# Fitting a nanobody to the helices of VapC

A protein surface made of alanines and leucines, with arginines alongside, poses an awkward chemical problem. Small nonpolar side chains offer little to grip, while long charged ones are flexible and comfortable in water. That is the character of this largely helical site on bacterial ribonuclease VapC.

The target sequence: MRRVFLDTNVLLCAALQPDPRSDAARALLARGGVISVQVLNEFTAVARRKLRRPWPEVGRALAAIRTLCPAPQPLTLAVHDAALGLAETLGYTIDDALILASALEAGCDTLLSQDLQDGQMIEGRLTIRNPFAAP

The starting binder, a 121-residue nanobody: QVQLVESGGGLVQAGDSLRLSCAASGLTESIKAMGWFRQAPGREREFVASINWNNGTTYGTDSVKGRFAISRDNAKNTMYLQMNSLKPEDTAVYYCAALEFGPFPPFLLYWGQGTQVTVSS

The two are predicted to dock like this:
């Protein structure tokens, strides 16, 4: 069975209207997928600080996300150490590298993100795809 | 308007089985998932199991995996939780939940009233 990891920007598009990509993002989220605690933390930070959404709205969105994406991958020291290696080797920010490391740890073959390098293969087993890219 | 009514709770002994039902009315095509949560006295409500309403994929948390099975009957708009090999630690109020995608708010969770499950040793 194919395991797909959902990056924070996909969840923001799905949960925090209005966005022209929200219908596509919701379709992806409705299939379910793997997320991590890092994704939940980044979602919260962006929703609160950048998008200025009130706490009750953020809380409802997080509860809904966890209903479709249960058992988020924990943020462990092993994931952190792997992320440092990815950030150094591939030039990603530490926050992006944590997402990549979590997806690898979860055994995902695909990471859906609009902000990471579309088409890049990580460690020969995780492919980054931009689900909103023009054909 | 989505309404959820749980049934099937009760008092049982460790090792017994129970089957919970969640009868749903007012479901629309905007419903994307349903699930079971539970809350023991003095604790936070915790996720137990879910079913993706579009494709039928199920998930149960590690503490119930292999013992609990979530299923649905689309003709009756009813979700079930089959609970086998019950332990005293499973004692809680069990809540049915439904997740709707809407235009505003974009995510809406509906909750049932809850049904008590008590497992004595």
């Amino acid at each position: 069975m194919r395991r797909v990891f959902l990056d924070t920007n996909v969840l923001l598009c799905a949960a925090l209207q209005p966005d022209p990509r929200s219908d596509a993002a919701r379709a992806l989220l409705a299939r379910g997928g793997v997320i991590s605690v890092q994704v939940l933390n980044e979602f919260t930070a962006v929703a609160r600080r950048k998008l200025r959404r009130p706490w009750p709205e953020v809380g409802r969105a997080l509860a809904a996300i966890r209903t479709l994406c249960p058992a988020p991958q924990p943020l462990t020291l092993a994931v952190h150490d792997a992320a440092l290696g990815l950030a150094e080797t591939l030039g990603y920010t530490i926050d992006d590298a944590l997402i990549l490391a979590s997806a690898l740890e979860a055994g995902c073959d695909t990471l859906l993100s609009q902000d990471l390098q579309d088409g890049q293969m990580i460690e020969g087993r995780l492919t980054i795809r931009n689900p909103f890219a023009a054909p | 308007q989505v309404q959820l009514v749980e049934s099937g709770g009760g008092l049982v002994q460790a090792g017994d089985s129970l089957r919970l039902s969640c009868a749903a009315s007012g479901l629309t095509e905007s419903i994307k998932a349903m699930g079971w949560f539970r809350q023991a006295p003095g604790r936070e409500r915790e996720f137990v199991a879910s079913i993706n309403w579009n494709n039928g994929t199920t998930y149960g948390t590690d503490s119930v995996k292999g013992r609990f099975a979530i299923s649905r009957d689309n003709a009756k708009n009813t979700m079930y939780l089959q609970m086998n090999s019950l332990k005293p630690e499973d004692t809680a109020v069990y809540y049915c939940a439904a997740l709707e995608f809407g235009p505003f708010p974009p995510f809406l969770l509906y909750w049932g009233q809850g049904t008590q499950v008590t497992v004595s040793s």

Numbering runs sequentially along each chain, without an antibody numbering scheme. Every structure and every effect on binding described here is computed rather than measured. Each variant is built on, and compared with, the best design so far, called the incumbent. The first incumbent is the starting nanobody, which the model cannot confidently place on the target.

## 1. Pro106Val

Pro106Val seems to help predicted binding enormously. The nanobody now has a defined pose, in which the backbone of Val106, in its CDR3 loop, hydrogen-bonds to target Arg26. Proline's ring restricts the backbone, so removing it may let the loop settle against the target. This variant becomes the incumbent.

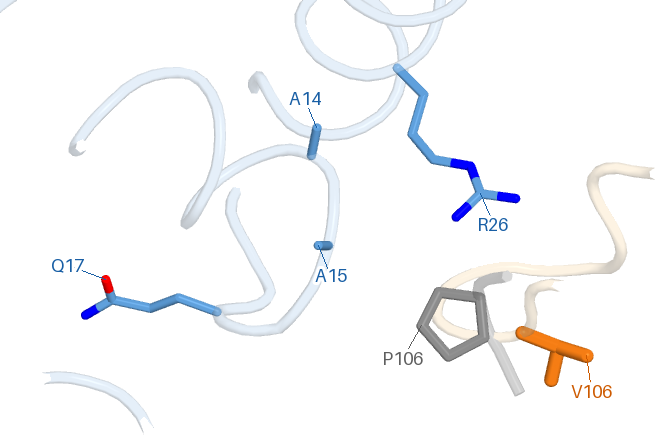
Pro106Val near target Ala14, Ala15, Gln17 and Arg26, with the old side chain in gray, the new one in orange and target residues in blue. These views use one predicted model apiece and draw its polar contacts as dashes; the text counts only contacts that most of the models share.

## 2. Leu109Ile

Owing to Leu109Ile, the modelled complex weakens sharply. In CDR3, Leu109 only grazes target Ala63 and Thr67, whereas isoleucine rests against Ala63 and Ala64. Elsewhere, though, binder Phe107 loses contact with target Leu29. Isoleucine branches closer to the backbone, and accommodating it may disturb the rest of the loop. The mutation is set aside.

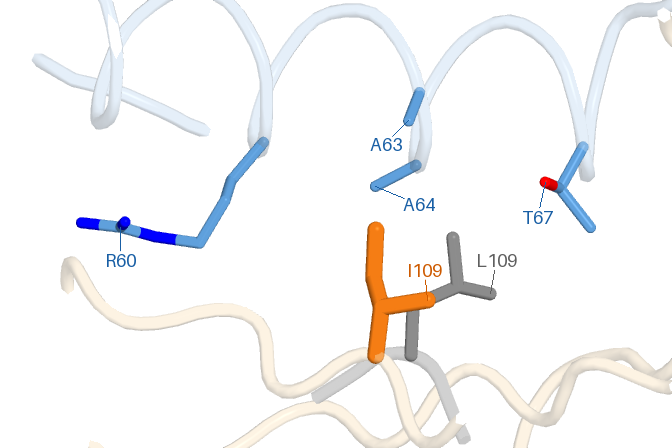
Leu109Ile beside target Arg60, Ala63, Ala64 and Thr67.

## 3. Leu99Val + Leu109Ile

Leu99Val + Leu109Ile: a better predicted binder. Val99, at the start of CDR3, keeps leucine's contacts with target Ala64, Thr67 and Leu68, while Ile109 goes from a glancing touch to packing against Arg60, Ala63 and Ala64. Binder Ala33 and Ser50 gain contact with target Thr67, although Lys32, Asn52 and Val106 give up their contacts with target Ala30, Arg31 and Arg26, respectively.

The isoleucine that was costly alone is now part of a gain, perhaps because a smaller residue at 99 lets both sit closer to the same helix. Val99 is never tested alone, so the credit belongs to the pair. Both carry forward.

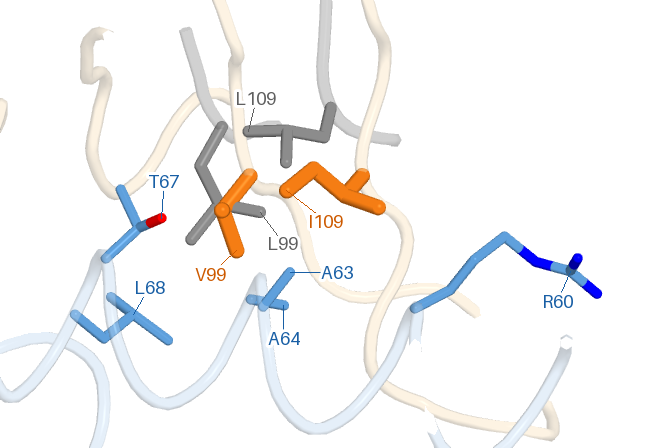
Leu99Val + Leu109Ile with target Arg60, Ala63, Ala64, Thr67 and Leu68.

## 4. Ala33Phe

Against the incumbent, Ala33Phe is predicted to be far worse. The methyl group of Ala33, in CDR1, lies against target Thr67 and Leu68. With phenylalanine there, the model finds no reliable pose, which suggests there is no room for a ring. Alanine stays.

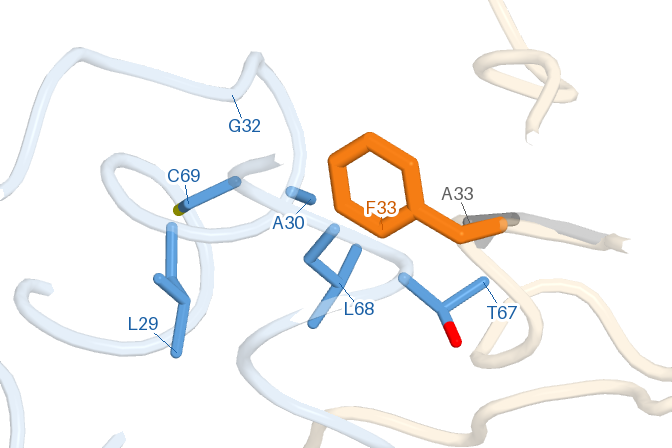
Ala33Phe laid onto the earlier design's pose, near target Leu29, Ala30, Thr67 and Leu68.

## 5. Asn52Asp

Asn52Asp seems to hurt predicted binding badly. Asn52, in CDR2, hydrogen-bonds to the backbone of target Ala30, while the aspartate variant cannot be placed with confidence. The two side chains have nearly the same shape, but aspartate lacks the amide's hydrogen-bond donor and would probably face a backbone carbonyl with a negative charge. Asparagine is kept.

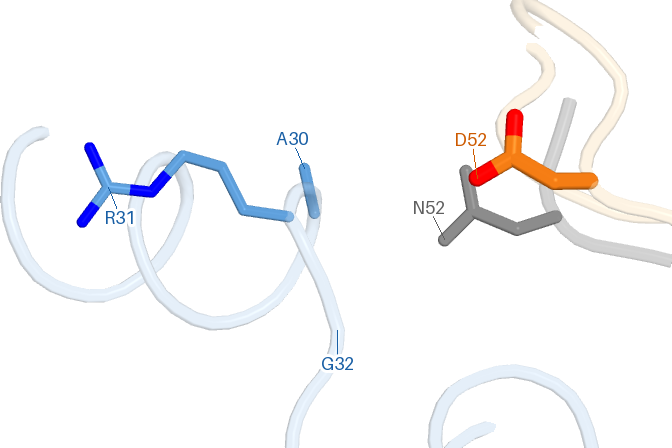
Asn52Asp beside target Ala30, Arg31 and Gly32.

## 6. Tyr59Leu + Ile109Leu

With Tyr59Leu + Ile109Leu, the computed complex becomes much weaker. Leu59, in CDR2, still meets target Pro70 and Ala71, as tyrosine does. Leu109 only brushes the target's Arg60, Ala63 and Ala64, where isoleucine sits snugly. Binder Asn52 gains a hydrogen bond to the backbone of target Arg31, but Val106 loses its backbone bond to target Ala15, and framework Trp111 leaves target Ala63.

Looser CDR3 packing is a plausible cause, though the loss of the tyrosine ring could also matter. Neither mutation is retained.

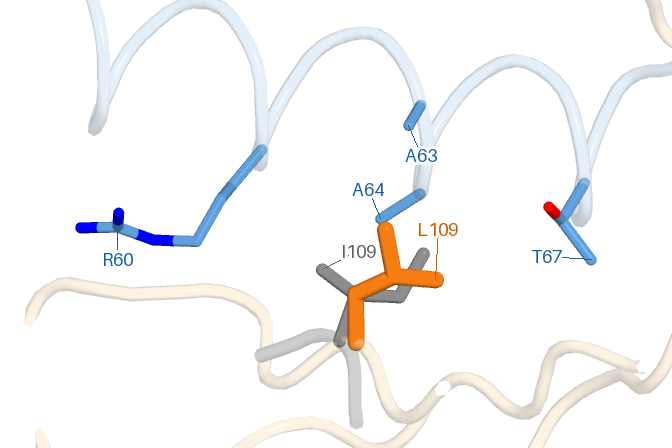
Ile109Leu with target Arg60, Ala63, Ala64 and Thr67.

## 7. Asn52Lys

Asn52Lys: a worse predicted binder. The hydrogen bond to target Ala30 gives way to faint contact with Ala30, Arg31, Gly32 and Leu68. Among other shifts, neighboring binder Asn55 loses its bond to the backbone of target Arg31. Lysine can donate hydrogen bonds but is probably too long for this one. Taken with the aspartate result, this points to a short, neutral donor, and Asn52 remains.

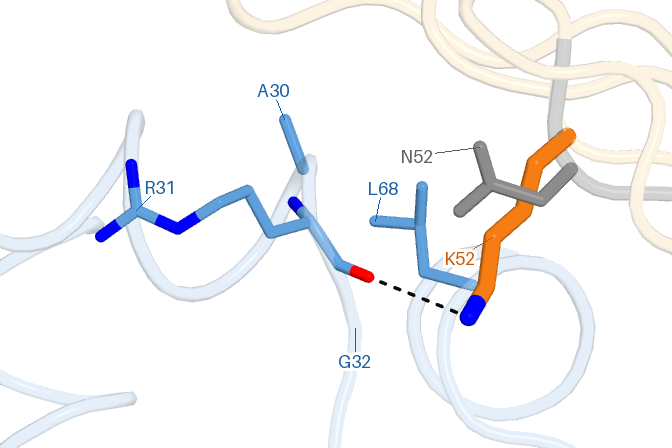
Asn52Lys near target Ala30, Arg31, Gly32 and Leu68.

## 8. Ser50Glu

Compared with the incumbent, Ser50Glu comes out far worse in the prediction. Ser50, in CDR2, nestles against target Thr67 and hydrogen-bonds to its backbone. Glutamate leaves the complex without a dependable pose, likely because it forces both bulk and charge into a space that suits a small hydroxyl. Serine stays.

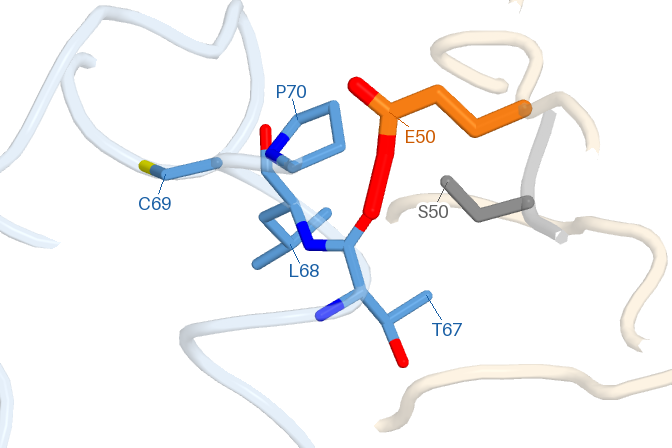
Ser50Glu beside target Thr67, Leu68, Cys69 and Pro70.

## 9. Phe104His

Phe104His seems not to matter much for predicted binding. Phe104, in CDR3, lies against target Leu16, Gln17 and Pro18. Histidine packs against Gln17, Pro18, Ser22 and Arg26 and hydrogen-bonds to the backbones of Cys13 and Gln17. Meanwhile binder Val106 switches its bond from target Ala15 to Arg26, and binder Ile109 and Trp111 lose contact with target Ala64 and Ala63, respectively. New polar contacts may simply offset lost packing. The incumbent keeps phenylalanine.

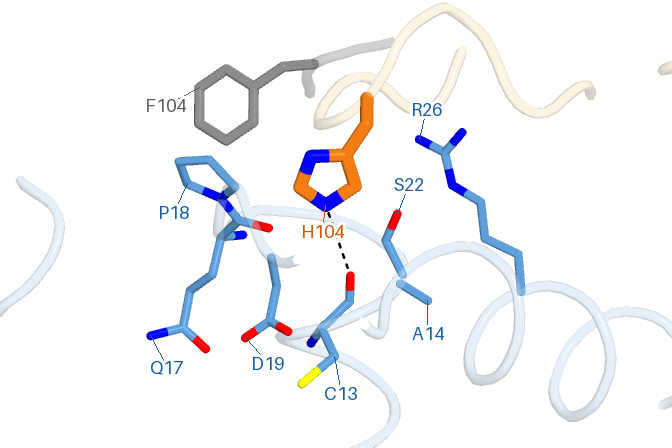
Phe104His among target Cys13, Gln17, Pro18, Ser22 and Arg26.

## 10. Val99Ile + Phe101Leu

Owing to Val99Ile + Phe101Leu, the predicted complex weakens greatly. Ile99 keeps target Ala64 and Thr67 but loses Leu68. Leu101, also in CDR3, touches the same target residues as phenylalanine: Arg26, Leu29, Ala30 and Leu68. Binder Phe104 picks up target Arg53, while Ala33, Val106 and Trp111 each lose a partner.

Isoleucine may crowd the helix, or leucine may fill the space less fully than a ring does. This variant cannot separate the two, and both are dropped.

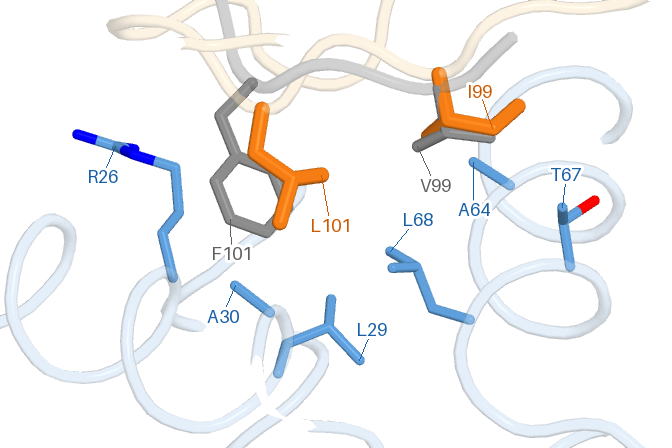
Val99Ile + Phe101Leu with target Arg26, Leu29, Ala30, Ala64, Thr67 and Leu68.

## 11. Ile109Val

Ile109Val: a weaker binder in the model. Valine retains target Ala64 but no longer reaches Arg60 or Ala63. Among the accompanying changes, binder Val99 loses target Leu68 and Trp111 loses Ala63. Valine shares isoleucine's branching but is a carbon shorter, so reach appears to count as well as shape. Ile109 stays.

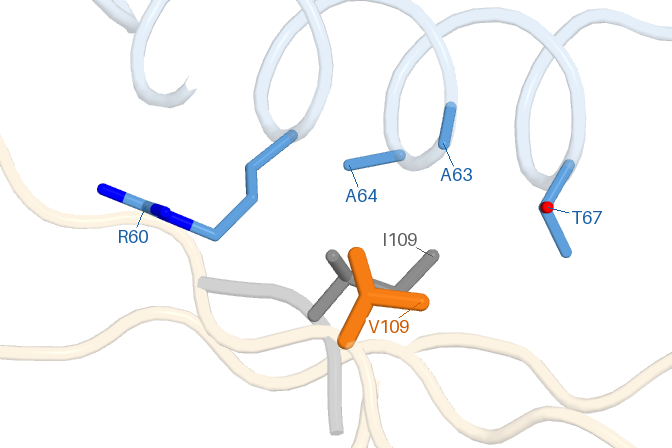
Ile109Val beside target Arg60, Ala63, Ala64 and Thr67.

## 12. Ala33Trp

Set against the incumbent, Ala33Trp is computed to be far worse. Alanine's close fit against target Thr67 and Leu68 is replaced by a complex with no trustworthy pose. As with phenylalanine, the likely trouble is a large ring where the two proteins approach closely. The mutation is discarded.

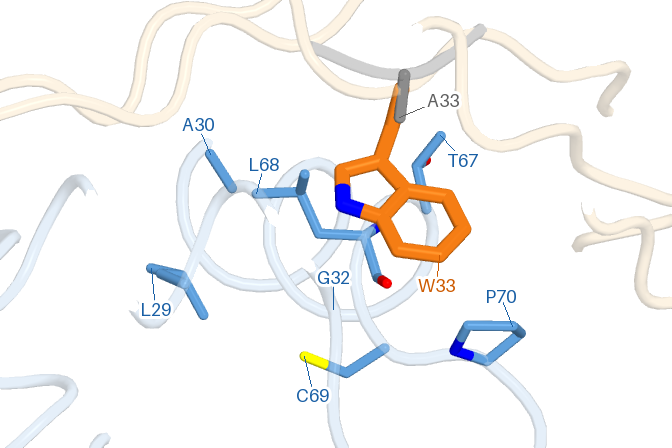
Ala33Trp laid onto the earlier design's pose, near target Leu29, Ala30, Thr67, Leu68 and Pro70.

## 13. Val106Gly

Val106Gly seems to leave predicted binding about where it was. Glycine makes the same backbone-to-backbone hydrogen bond with target Ala15 as valine. Binder Lys32 and Phe47 gain contact with target Ala30 and Arg66, respectively, while Ile109 loses Ala64. Since the side chain is dispensable, the gain from Pro106Val probably came from removing proline. The incumbent retains valine.

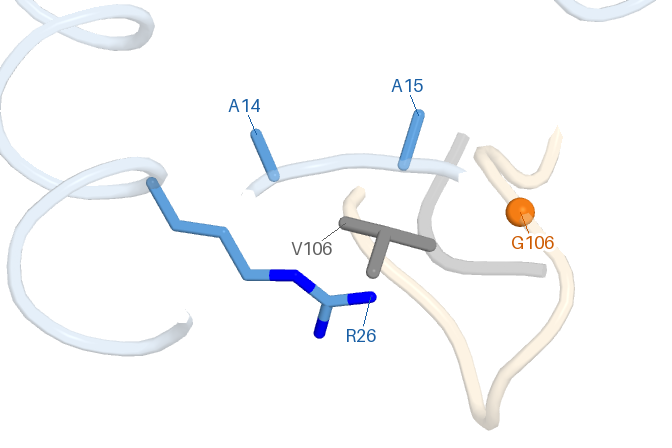
Val106Gly near target Ala14, Ala15 and Arg26.

## 14. Ile109Gln

With Ile109Gln, the modelled complex weakens. Glutamine still lies against target Ala63 and Ala64 and adds hydrogen bonds to Thr67 and the Ala64 backbone, but it gives up Arg60. Binder Ser50, Val106 and Trp111 also lose contacts. An amide must shed water to make those bonds, and here they apparently fail to repay the lost nonpolar fit. Isoleucine is kept.

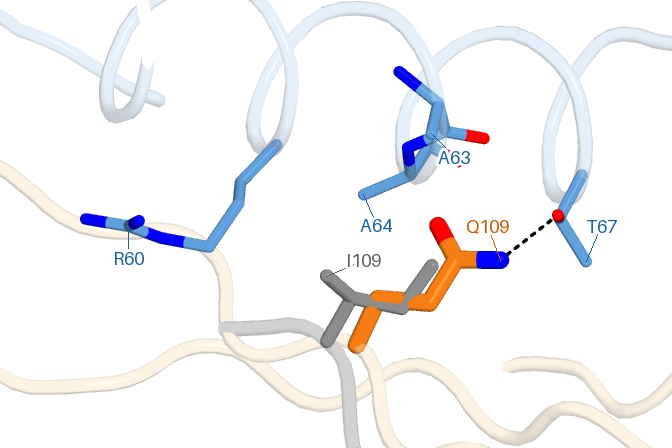
Ile109Gln with target Arg60, Ala63, Ala64 and Thr67.

## 15. Gly102Glu

Gly102Glu: a poorer predicted binder. Both residues hydrogen-bond to target Arg26 through the CDR3 backbone, and glutamate forms no salt bridge with it. Binder Lys32 gains target Ala30, but Phe104 loses Leu16 and Val106 loses Ala15. The loop may need glycine's flexibility, though the contacts do not settle this. Glycine stays.

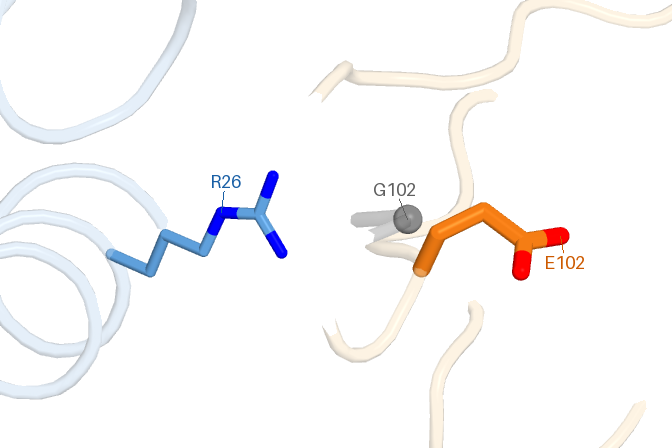
Gly102Glu beside target Arg26.

## 16. Leu108Asp

Relative to the incumbent, Leu108Asp is predicted to be better. Leu108, in CDR3, has no consistent target partner, whereas aspartate forms a salt bridge with target Arg60. Binder Lys32 gains target Ala30, Ala33 loses Thr67, and the Val106 backbone trades Ala15 for Arg26. The benefit plausibly comes from turning an idle nonpolar side chain into a well-placed countercharge. This variant becomes the incumbent.

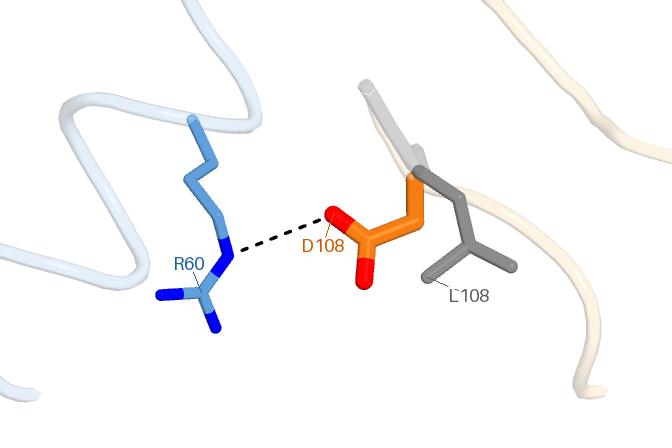
Leu108Asp beside target Arg60.

## 17. Ala33Val + Asn55Pro

Ala33Val + Asn55Pro seems to hurt predicted binding severely. Val33 touches target Thr67 as well as Leu68, alanine's partner in this incumbent. Pro55, in CDR2, loses asparagine's hydrogen bond to the backbone of target Arg31 and finds no lasting replacement. Binder Ser50 also separates from target Thr67, and Phe107 from Ala14. Crowding at 33, proline at 55 or both could be responsible, and neither is kept.

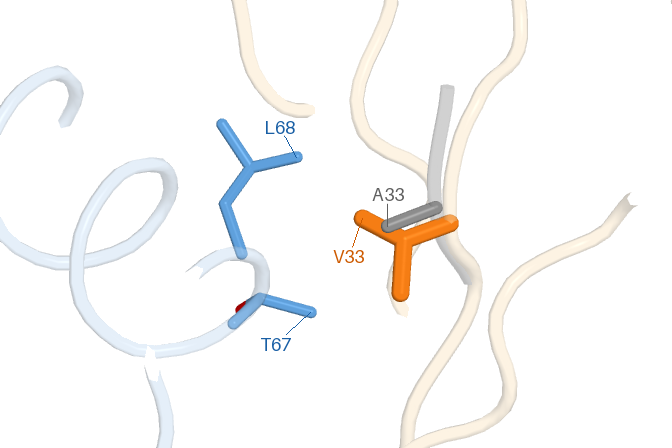
Ala33Val with target Thr67 and Leu68.

## What VapC asks of a binder

The best design is variant 16, which carries Leu99Val + Pro106Val + Leu108Asp + Leu109Ile. It has a confidently modelled interface and is predicted to bind far better than the starting nanobody.

Its sequence: QVQLVESGGGLVQAGDSLRLSCAASGLTESIKAMGWFRQAPGREREFVASINWNNGTTYGTDSVKGRFAISRDNAKNTMYLQMNSLKPEDTAVYYCAAVEFGPFPVFDIYWGQGTQVTVSS

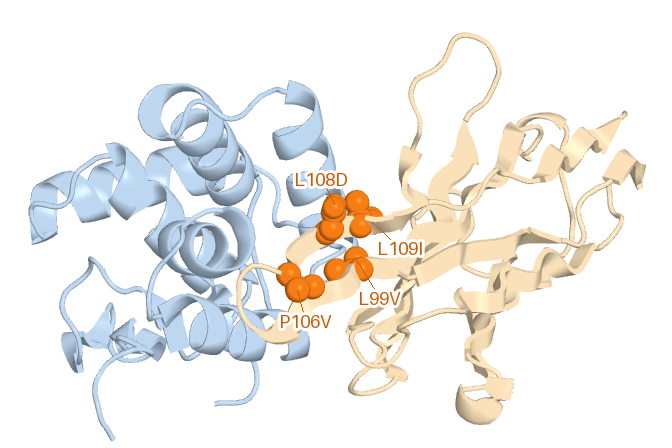
The final complex, with the target in pale blue, the binder in pale orange and side chains that differ from the start as orange spheres.

The predictions favor a nonpolar core supplied by CDR3. Binder Val99 and Ile109 work together along the target helix bearing Ala63, Ala64 and Thr67, with isoleucine preferred over valine or glutamine in that setting. Binder Phe101 covers target Arg26, Leu29, Ala30 and Leu68, and Phe107 spans Ala14, Ala15, Leu29, Ala61, Ala64 and Ile65. Binder Phe47, Tyr59 and Trp111 add packing at the edges. None of these aromatics is mutated alone, so their roles are inferred mainly from the structure.

Around that core, the predictions favor small or precisely placed side chains on the binder: alanine at 33, serine at 50 and asparagine at 52, with Asn55 also bonding to the target backbone. In CDR3 they favor glycine at 102 and an aspartate at 108 to meet target Arg60. Position 104 accepts phenylalanine or histidine, and 106 accepts valine or glycine.

They disfavor proline at 106, aromatic rings at 33, and the charged replacements tried at 50, 52 and 102. Even beside an arginine, an acid is predicted to help only where it actually forms the salt bridge, and extra hydrogen bonds bring no computed gain when they come at the expense of packing.